Designing a minibinder for a cupin domain-containing protein

A tryptophan sits on a loop of our target, a cupin domain-containing protein, just after a histidine and a pair of acidic residues. Nearby loops and strands complete a site that mixes charged and nonpolar side chains. The binder is a 67-residue miniprotein that meets this surface with helix 2, helix 3 and the loop between them.

Target sequence: MTRPAIGKLNIRKAFDQIDEHWSPHIAANVNGQDVRLAKIEGAFEWHHHDGVEEAFYVVKGAFTMRFRDRDVSLAEGDFIVVPAGVEHMPVADKECWIMMIENAGTLNTGAHENERTKRDLPTLKGAE

Starting binder sequence: QSEEEIYNAAKELADELEALGKGPNAVSQIRNALRAMDEGDLTPKQRRYQVKYLARLYDRGRAYLEQ

The predicted pose of the binder on its target:
């Protein structure tokens, strides 16, 4: 039986491996929760996740999380949890680097599958 | 260039790249940006920025036609 190696990933440097916006990459999996990194710019689409919460942490830059009833501004170091079933749309007016925490297998387009749904997410080098 | 011109040019580029099997990530980014303009109910400020961003995606995506 081989024990997994203990490795270190520098989160900020890991973004050098990401060259597409709205393309989540797996940094780690901890107890079934993915830690995912993404670069975002412009607006995504309105979506929600049934039965799944989604955490966002701003590593660099800023973005607005739009909810149907209000907007929440997020800047570097800010953290937010989007509850299950709540429609949201991230919008960035400059490139923003985010870290997300959510169940493995959560689709980027939420409860709906379409041509932009990302499956089989890339794993960042230095992550095991 | 007007919003409509940038929108149509980006849509045509995405269609062309997809038909050629080139730049699938560029196609995806352009189509995401177009859908947000169509369905995102963006504020005027957000929409102005989205058009600027779409123009940059268009410029970057055109490089794939030369491959």
């Amino acid at each position: 039986m081989t024990r997994p190696a203990i490795g270190k990933l520098n989160i900020r440097k890991a973004f050098d491996q990401i060259d597409e916006h709205w393309s989540p990459h797996i940094a780690a999996n901890v107890n079934g929760q993915d830690v995912r990194l993404a670069k975002i710019e412009g607006a995504f689409e309105w979506h929600h996740h049934d039965g799944v919460e989604e955490a966002f942490y701003v590593v660099k830059g800023a973005f607005t999380m739009r909810f149907r009833d209000r907007d929440v501004s997020l800047a570097e170091g800010d953290f937010i949890v989007v509850p299950a079933g709540v429609e949201h749309m991230p919008v960035a007016d400059k490139e923003c680097w985010i870290m997300m925490i959510e169940n493995a297998g959560t689709l980027n387009t939420g409860a709906h599958e379409n041509e932009r749904t990302k499956r089989d997410l890339p794993t960042l080098k230095g992550a095991e | 260039q007007s919003e409509e011109e940038i929108y149509n040019a980006a849509k045509e580029l995405a269609d062309e790249l997809e038909a050629l099997g080139k730049g699938p990530n560029a196609v995806s980014q352009i189509r995401n940006a177009l859908r947000a303009m169509d369905e995102g109910d963006l504020t005027p400020k957000q929409r102005r920025y989205q058009v600027k961003y779409l123009a940059r995606l268009y410029d970057r995506g055109r490089a794939y036609l030369e491959q």

All structures and outcomes here are computed, and would need experiments to confirm them. Each trial mutates the running best, which at first is the starting binder, and is compared with it.

1. How should the Y53K variant rank against the running best in binding the target? Result: Far below it, by prediction. On helix 3, the binder's Y53 hydrogen-bonds to target H21 and rests against target H21, E41 and G42. With lysine there, the binder cannot be placed reliably. Lysine might seem a natural partner for a glutamate, but the ring and hydroxyl of tyrosine appear to suit this spot much better. The tyrosine stays.

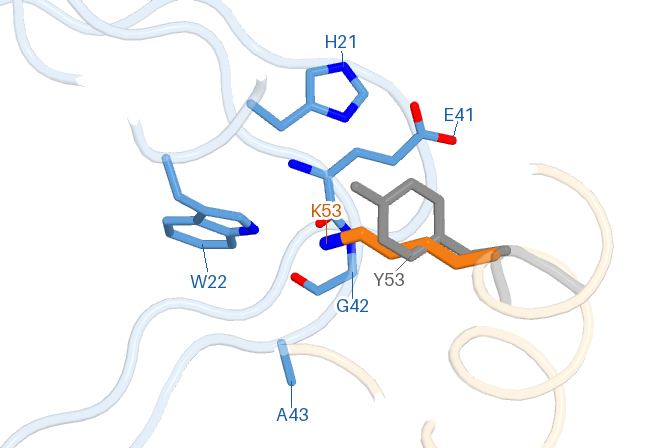
Y53K, with the variant laid onto the earlier design's pose, showing the old side chain in gray, the new one in orange, and target residues including H21, E41 and G42 in blue. Dashes in these pictures mark polar contacts in a single prediction; the discussion ignores those that don't recur across predictions.

2. Does N32Q improve or worsen binding to the target? Result: Neither; it is predicted to be about neutral. The binder's N32, on helix 2, hydrogen-bonds to target R116 and lies against it. The longer glutamine gives up that bond but touches target W22 and F44 as well as R116, so the gain and loss may cancel. The mutation is not carried forward.

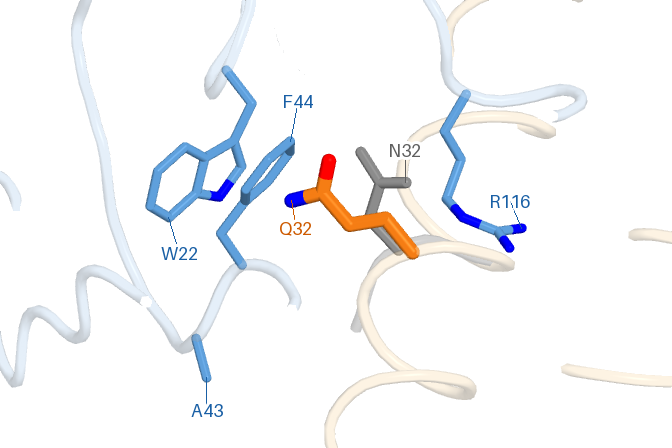
N32Q beside target W22, F44 and R116.

3. Does the variant with N25K, S28R and Q29M bind the target more tightly than the running best? Result: Yes, it is predicted to bind more tightly. All three sit on helix 2. The binder's K25 replaces a hydrogen bond to target E20 with a salt bridge to target D19, and touches both. Where serine only grazed the surface, binder R28 forms a salt bridge with E20, though it also comes near the target's positive K118. Binder M29 trades a hydrogen bond to the backbone of target H21 for packing across E20 and H21. Positive charge plausibly suits this acidic loop, but the trial cannot divide the credit. All three enter the running best.

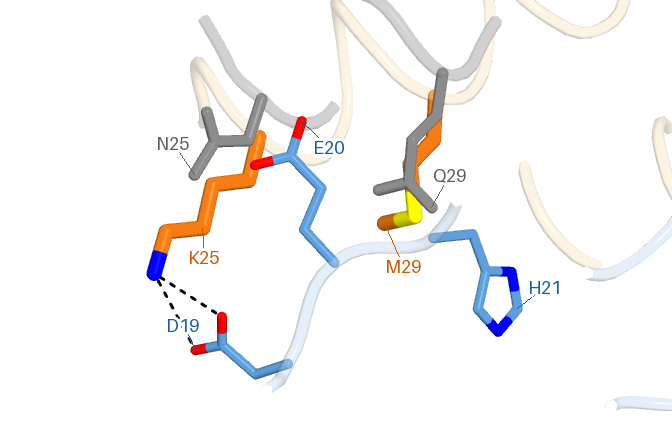
Q29M and N25K beside target D19, E20 and H21.

4. Does Q46V strengthen or weaken the complex? Result: It strengthens the modelled complex. The binder's Q46, on helix 3, hydrogen-bonds to target R66 and touches both it and target V91. Valine keeps only the nonpolar contact with V91. Elsewhere, binder L42 meets target M89, binder K52 forms a salt bridge with target D93, and binder R56 bonds to the D93 backbone, while helix 2 loses some contacts with target R116 and A43. The smaller side chain may let helix 3 settle more favorably. V46 is carried forward.

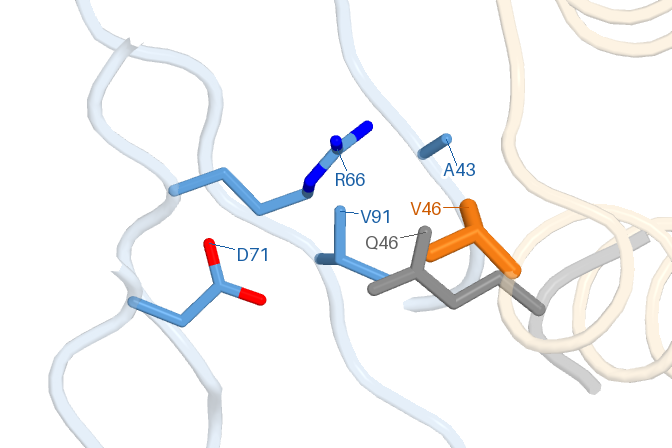
Q46V among target A43, R66, D71 and V91.

5. Verdict on V46I? Result: Detrimental to predicted binding. Isoleucine is only one carbon larger than valine, and it reaches target R66 as well as V91. Helix 2 regains contact with target R116 and A43, but binder K52 and R56 lose their links to target D93. This partly reverses the previous rearrangement, suggesting that a small change here can shift how the whole binder sits. Valine stays.

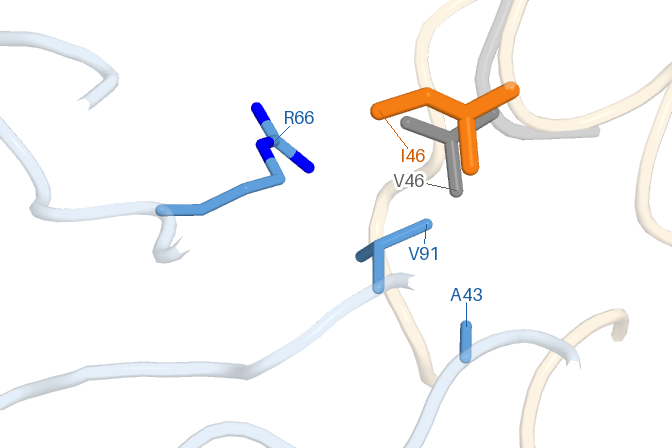
V46I beside target A43, R66 and V91.

6. Where should R35P rank against the running best? Result: Far below it in computed binding. The binder's R35 lies against target E115 and forms a salt bridge with it, whereas proline makes no lasting contact with the target. Proline also lacks the backbone hydrogen that a helix uses for its internal bonds, so it may distort helix 2. The arginine is kept.

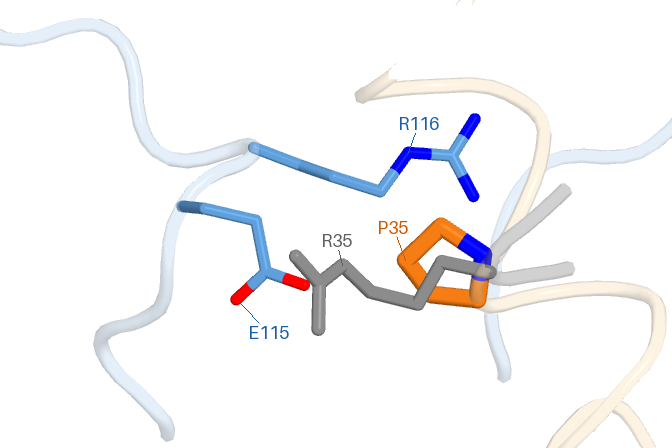
R35P with target E115 and R116.

7. Does K25Q improve or worsen binding? Result: It greatly worsens predicted binding. Glutamine still touches target E20, but the lysine's packing and salt bridge with target D19 are gone. Farther away, binder L42 parts from target M89 and binder K52 from target D93. As a single mutation, this suggests that the lysine itself contributes in the current design, and it stays.

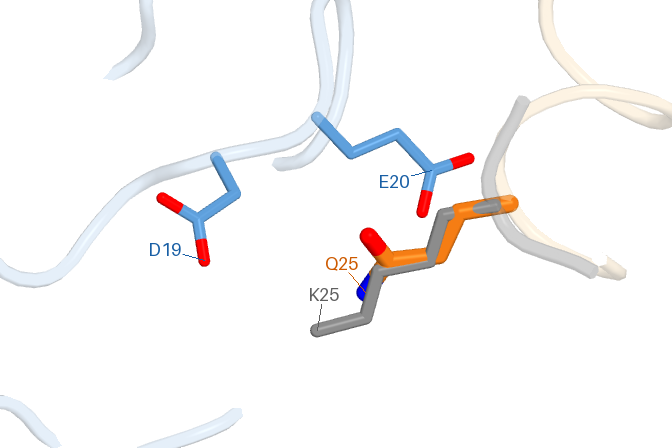
K25Q beside target D19 and E20.

8. Does the D41W variant bind more tightly than the running best? Result: No; binding is expected to be weaker. In the binder's connecting loop, D41 forms a salt bridge with target R68. Tryptophan instead leans on target W46 and M89, while binder L42 loses its own contact with M89. The large ring seems not to repay the lost charge pair and its neighbor's packing. Aspartate remains.

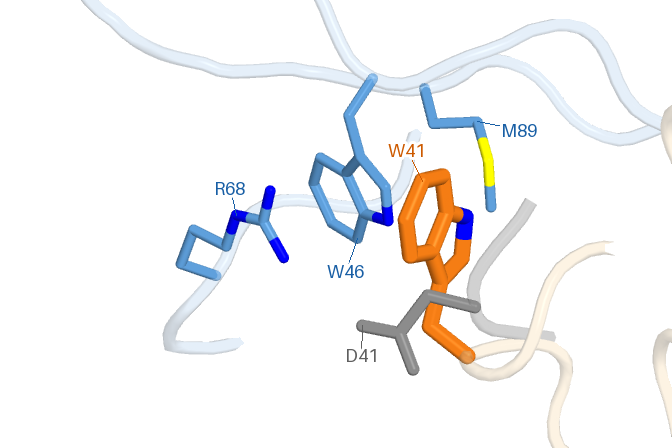
D41W among target W46, R68 and M89.

9. Do K25N, N32Y and K52R together strengthen or weaken the complex? Result: They are predicted to weaken it. Binder N25 loses the salt bridge to target D19 and hardly reaches the acidic loop. Binder Y32 keeps contact with target R116 and adds packing and a hydrogen bond to the backbone of target E115. On helix 3, binder R52 preserves the salt bridge to target D93. Losing the lysine at position 25 is a plausible cause, given trial 7, but it is not isolated here. None of the three is kept.

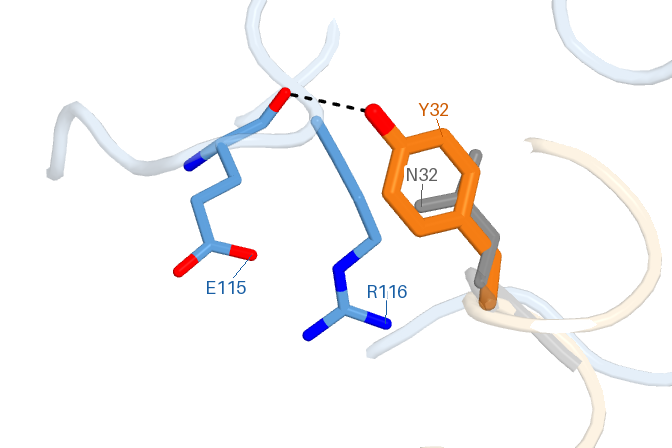
N32Y beside target E115 and R116.

10. Verdict on K25D, M29Q and V46F together? Result: About neutral for predicted binding. Binder D25 gives up the salt bridge to target D19 and puts a negative charge near target E20. Binder Q29 exchanges packing on target H21 for a hydrogen bond to its backbone. Binder F46 spreads beyond target V91 to T64, R66 and D71. That broader contact may offset a loss at the acidic loop, though phenylalanine is not tested alone. The running best is unchanged.

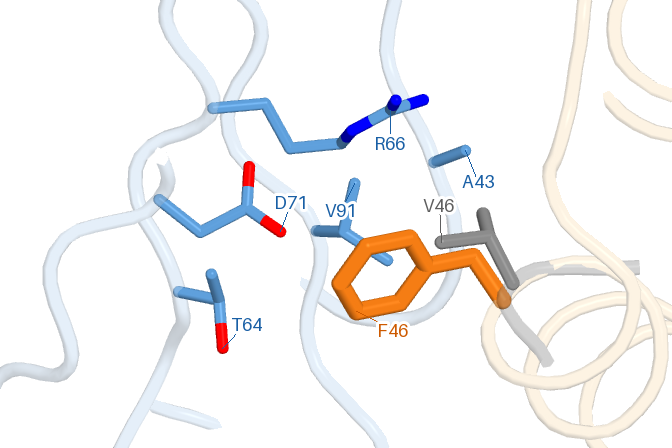
V46F among target T64, R66, D71 and V91.

11. How should Y49H rank against the running best? Result: Below it in predicted binding. The binder's Y49, on helix 3, rests against target D93. Histidine keeps that contact and adds a hydrogen bond, but the bonds from binder K52 and R56 to the same aspartate disappear. The new bond may come at their expense, and added contacts with target R116, A43 and W46 apparently do not compensate. Histidine is set aside.

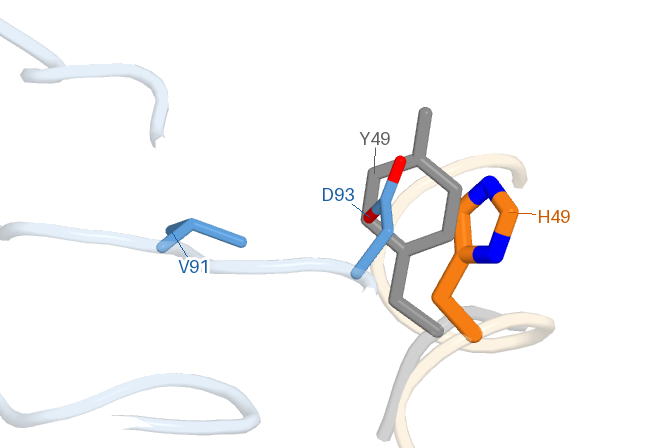
Y49H beside target V91 and D93.

12. Does V46L improve or worsen binding? Result: It sharply worsens computed binding. Leucine touches target R66 in addition to V91. Binder A36 gains contact with target A43 and the backbone of binder D41 bonds to R66, while binder L42 loses target M89. These contacts do not explain so large a drop. Size alone is also a doubtful explanation, since the variant carrying phenylalanine holds level. Valine is retained.

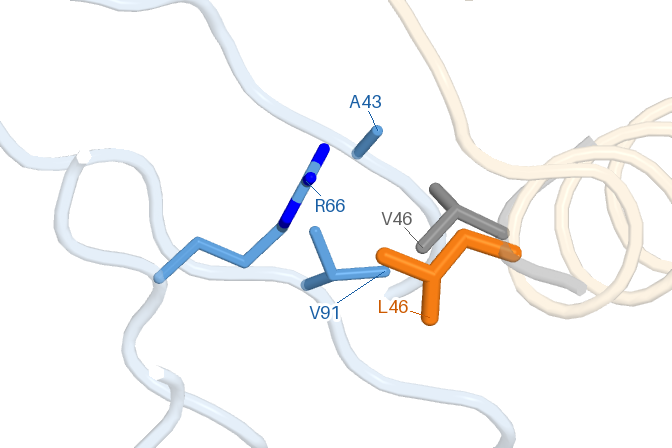
V46L beside target A43, R66 and V91.

13. Does the variant with M29Q, N32Q and K52R bind more tightly than the running best? Result: No; predicted binding is much weaker. Binder Q29 again swaps packing on target H21 for a bond to its backbone, binder Q32 still touches target R116, and binder R52 still pairs with target D93. So little changes that the contacts leave the result unexplained, and no one mutation can be blamed. All three are dropped.

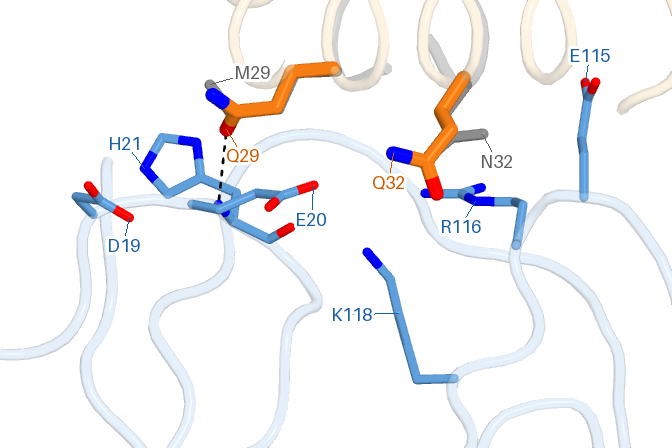
M29Q and N32Q with target E20, H21, E115 and R116.

14. Do N32T, G40N and D41N strengthen or weaken the complex? Result: They weaken the modelled complex greatly. Binder T32 touches target F44 as well as R116. In the binder's loop, N40 reaches much farther than glycine, bonding to the backbone of target F44 and W46 and lying against target E45, W46 and M89. However, binder N41 loses the salt bridge to target R68, and binder K52 loses its bridge to target D93. The missing charge pairs may outweigh the gains, or the loop may need glycine's flexibility. The running best stands.

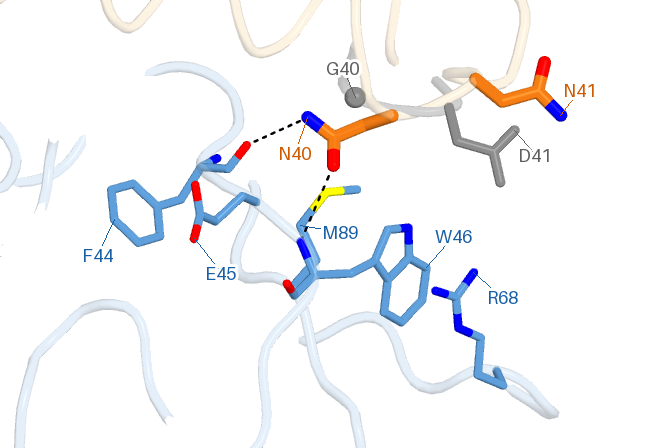
G40N and D41N among target F44, W46, R68 and M89.

15. Verdict on R56E? Result: Strongly detrimental, by prediction. From helix 3, the binder's R56 ties two target loops together through a salt bridge to E41 and a hydrogen bond to the backbone of D93. Glutamate makes neither and sets a negative charge beside target E41. The bridge from binder K52 to D93 also goes. Repulsion probably compounds the lost bonds, and arginine stays.

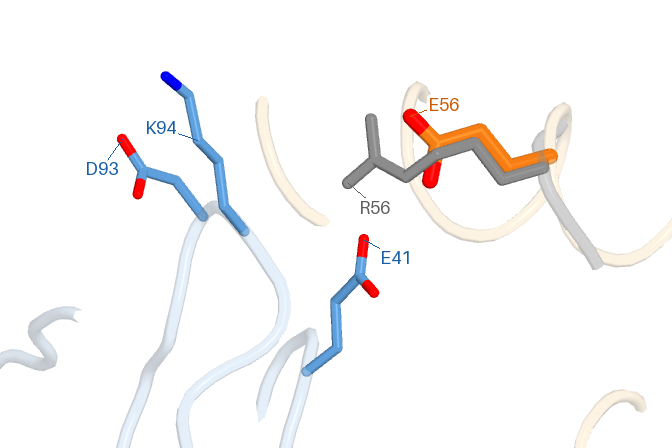
R56E beside target E41, D93 and K94.

16. Where should Y49I rank against the running best? Result: Above it in predicted binding. Isoleucine keeps the tyrosine's contact with target D93 and adds target V91, while binder V46 now also touches target R66. Unlike histidine, it leaves the bonds from binder K52 and R56 intact. A branched nonpolar side chain seems to fit against V91 without disturbing the polar network next door. I49 joins the running best.

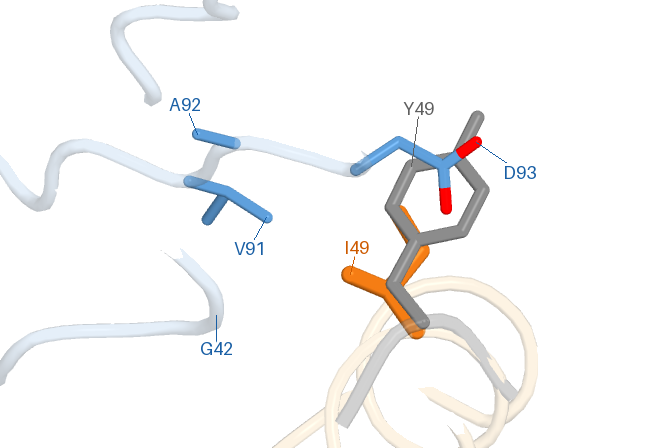
Y49I among target G42, V91, A92 and D93.

17. Does Q50Y improve or worsen binding? Result: It is predicted to worsen it greatly. The binder's Q50, on helix 3, hydrogen-bonds to the backbone of target A43. With tyrosine, no dependable arrangement of the complex emerges, so there are no new contacts to read. A bulky ring may simply not fit where the slender amide approaches the target's main chain. Glutamine is kept.

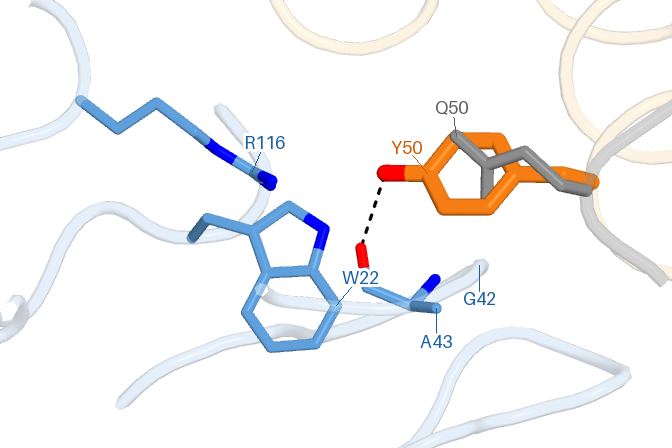
Q50Y with target W22, G42, A43 and R116.

18. Does the K25H variant bind more tightly than the running best? Result: No; computed binding is weaker. Histidine only skims target D19 and E20, losing the lysine's salt bridge, although binder R28 gains packing against E20. Being shorter and mostly uncharged at neutral pH, histidine is probably a poorer partner for this acidic loop. Lysine stays.

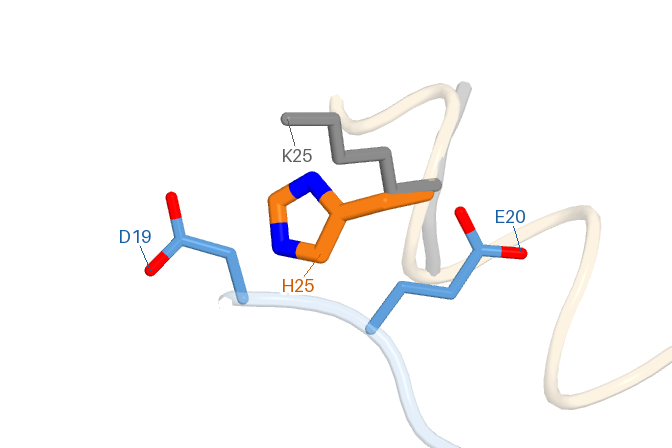
K25H beside target D19 and E20.

The overall best is the design from trial 16, which carries N25K, S28R, Q29M, Q46V and Y49I. It ranks far above the starting binder in predicted binding, and its interface is modelled with confidence.

Final binder sequence: QSEEEIYNAAKELADELEALGKGPKAVRMIRNALRAMDEGDLTPKVRRIQVKYLARLYDRGRAYLEQ

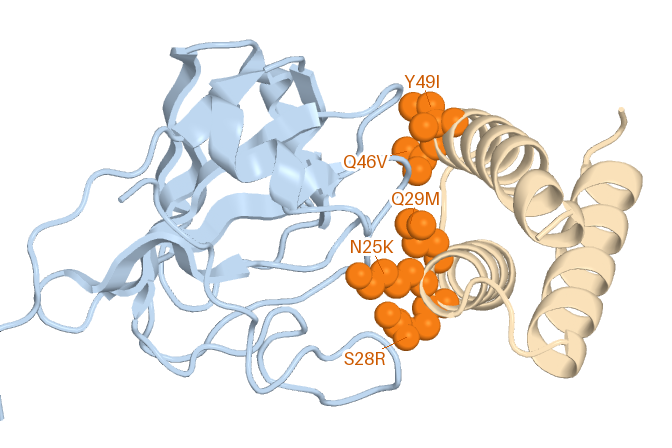
The whole final complex, with the target in pale blue, the binder in pale orange, and the side chains that differ from the start as orange spheres.

What does this target want from a binder? On helix 3, the predictions favor branched nonpolar side chains against target V91, with valine at binder position 46 and isoleucine at 49. Around them, they favor keeping binder Q50 for the backbone of target A43, binder Y53 for target H21, and binder R56 for target E41 and the D93 backbone. The salt bridge from binder K52 to target D93 also looks worth protecting, since every variant that loses it ranks lower.

On helix 2, the predictions favor long positive side chains facing acidic loops: binder K25 toward target D19, and binder R35 toward target E115. Binder R28 and M29, facing target E20 and H21, are supported only as part of a group. In the connecting loop, the preference is for an aspartate at binder position 41, opposite target R68.

The binder changes that the predictions disfavor are proline at 35, tryptophan at 41, leucine or isoleucine at 46, histidine at 49, tyrosine at 50, lysine at 53, a reversed charge at 56, and glutamine or histidine at 25. More broadly, they tend to favor new packing that leaves the existing salt bridges in place.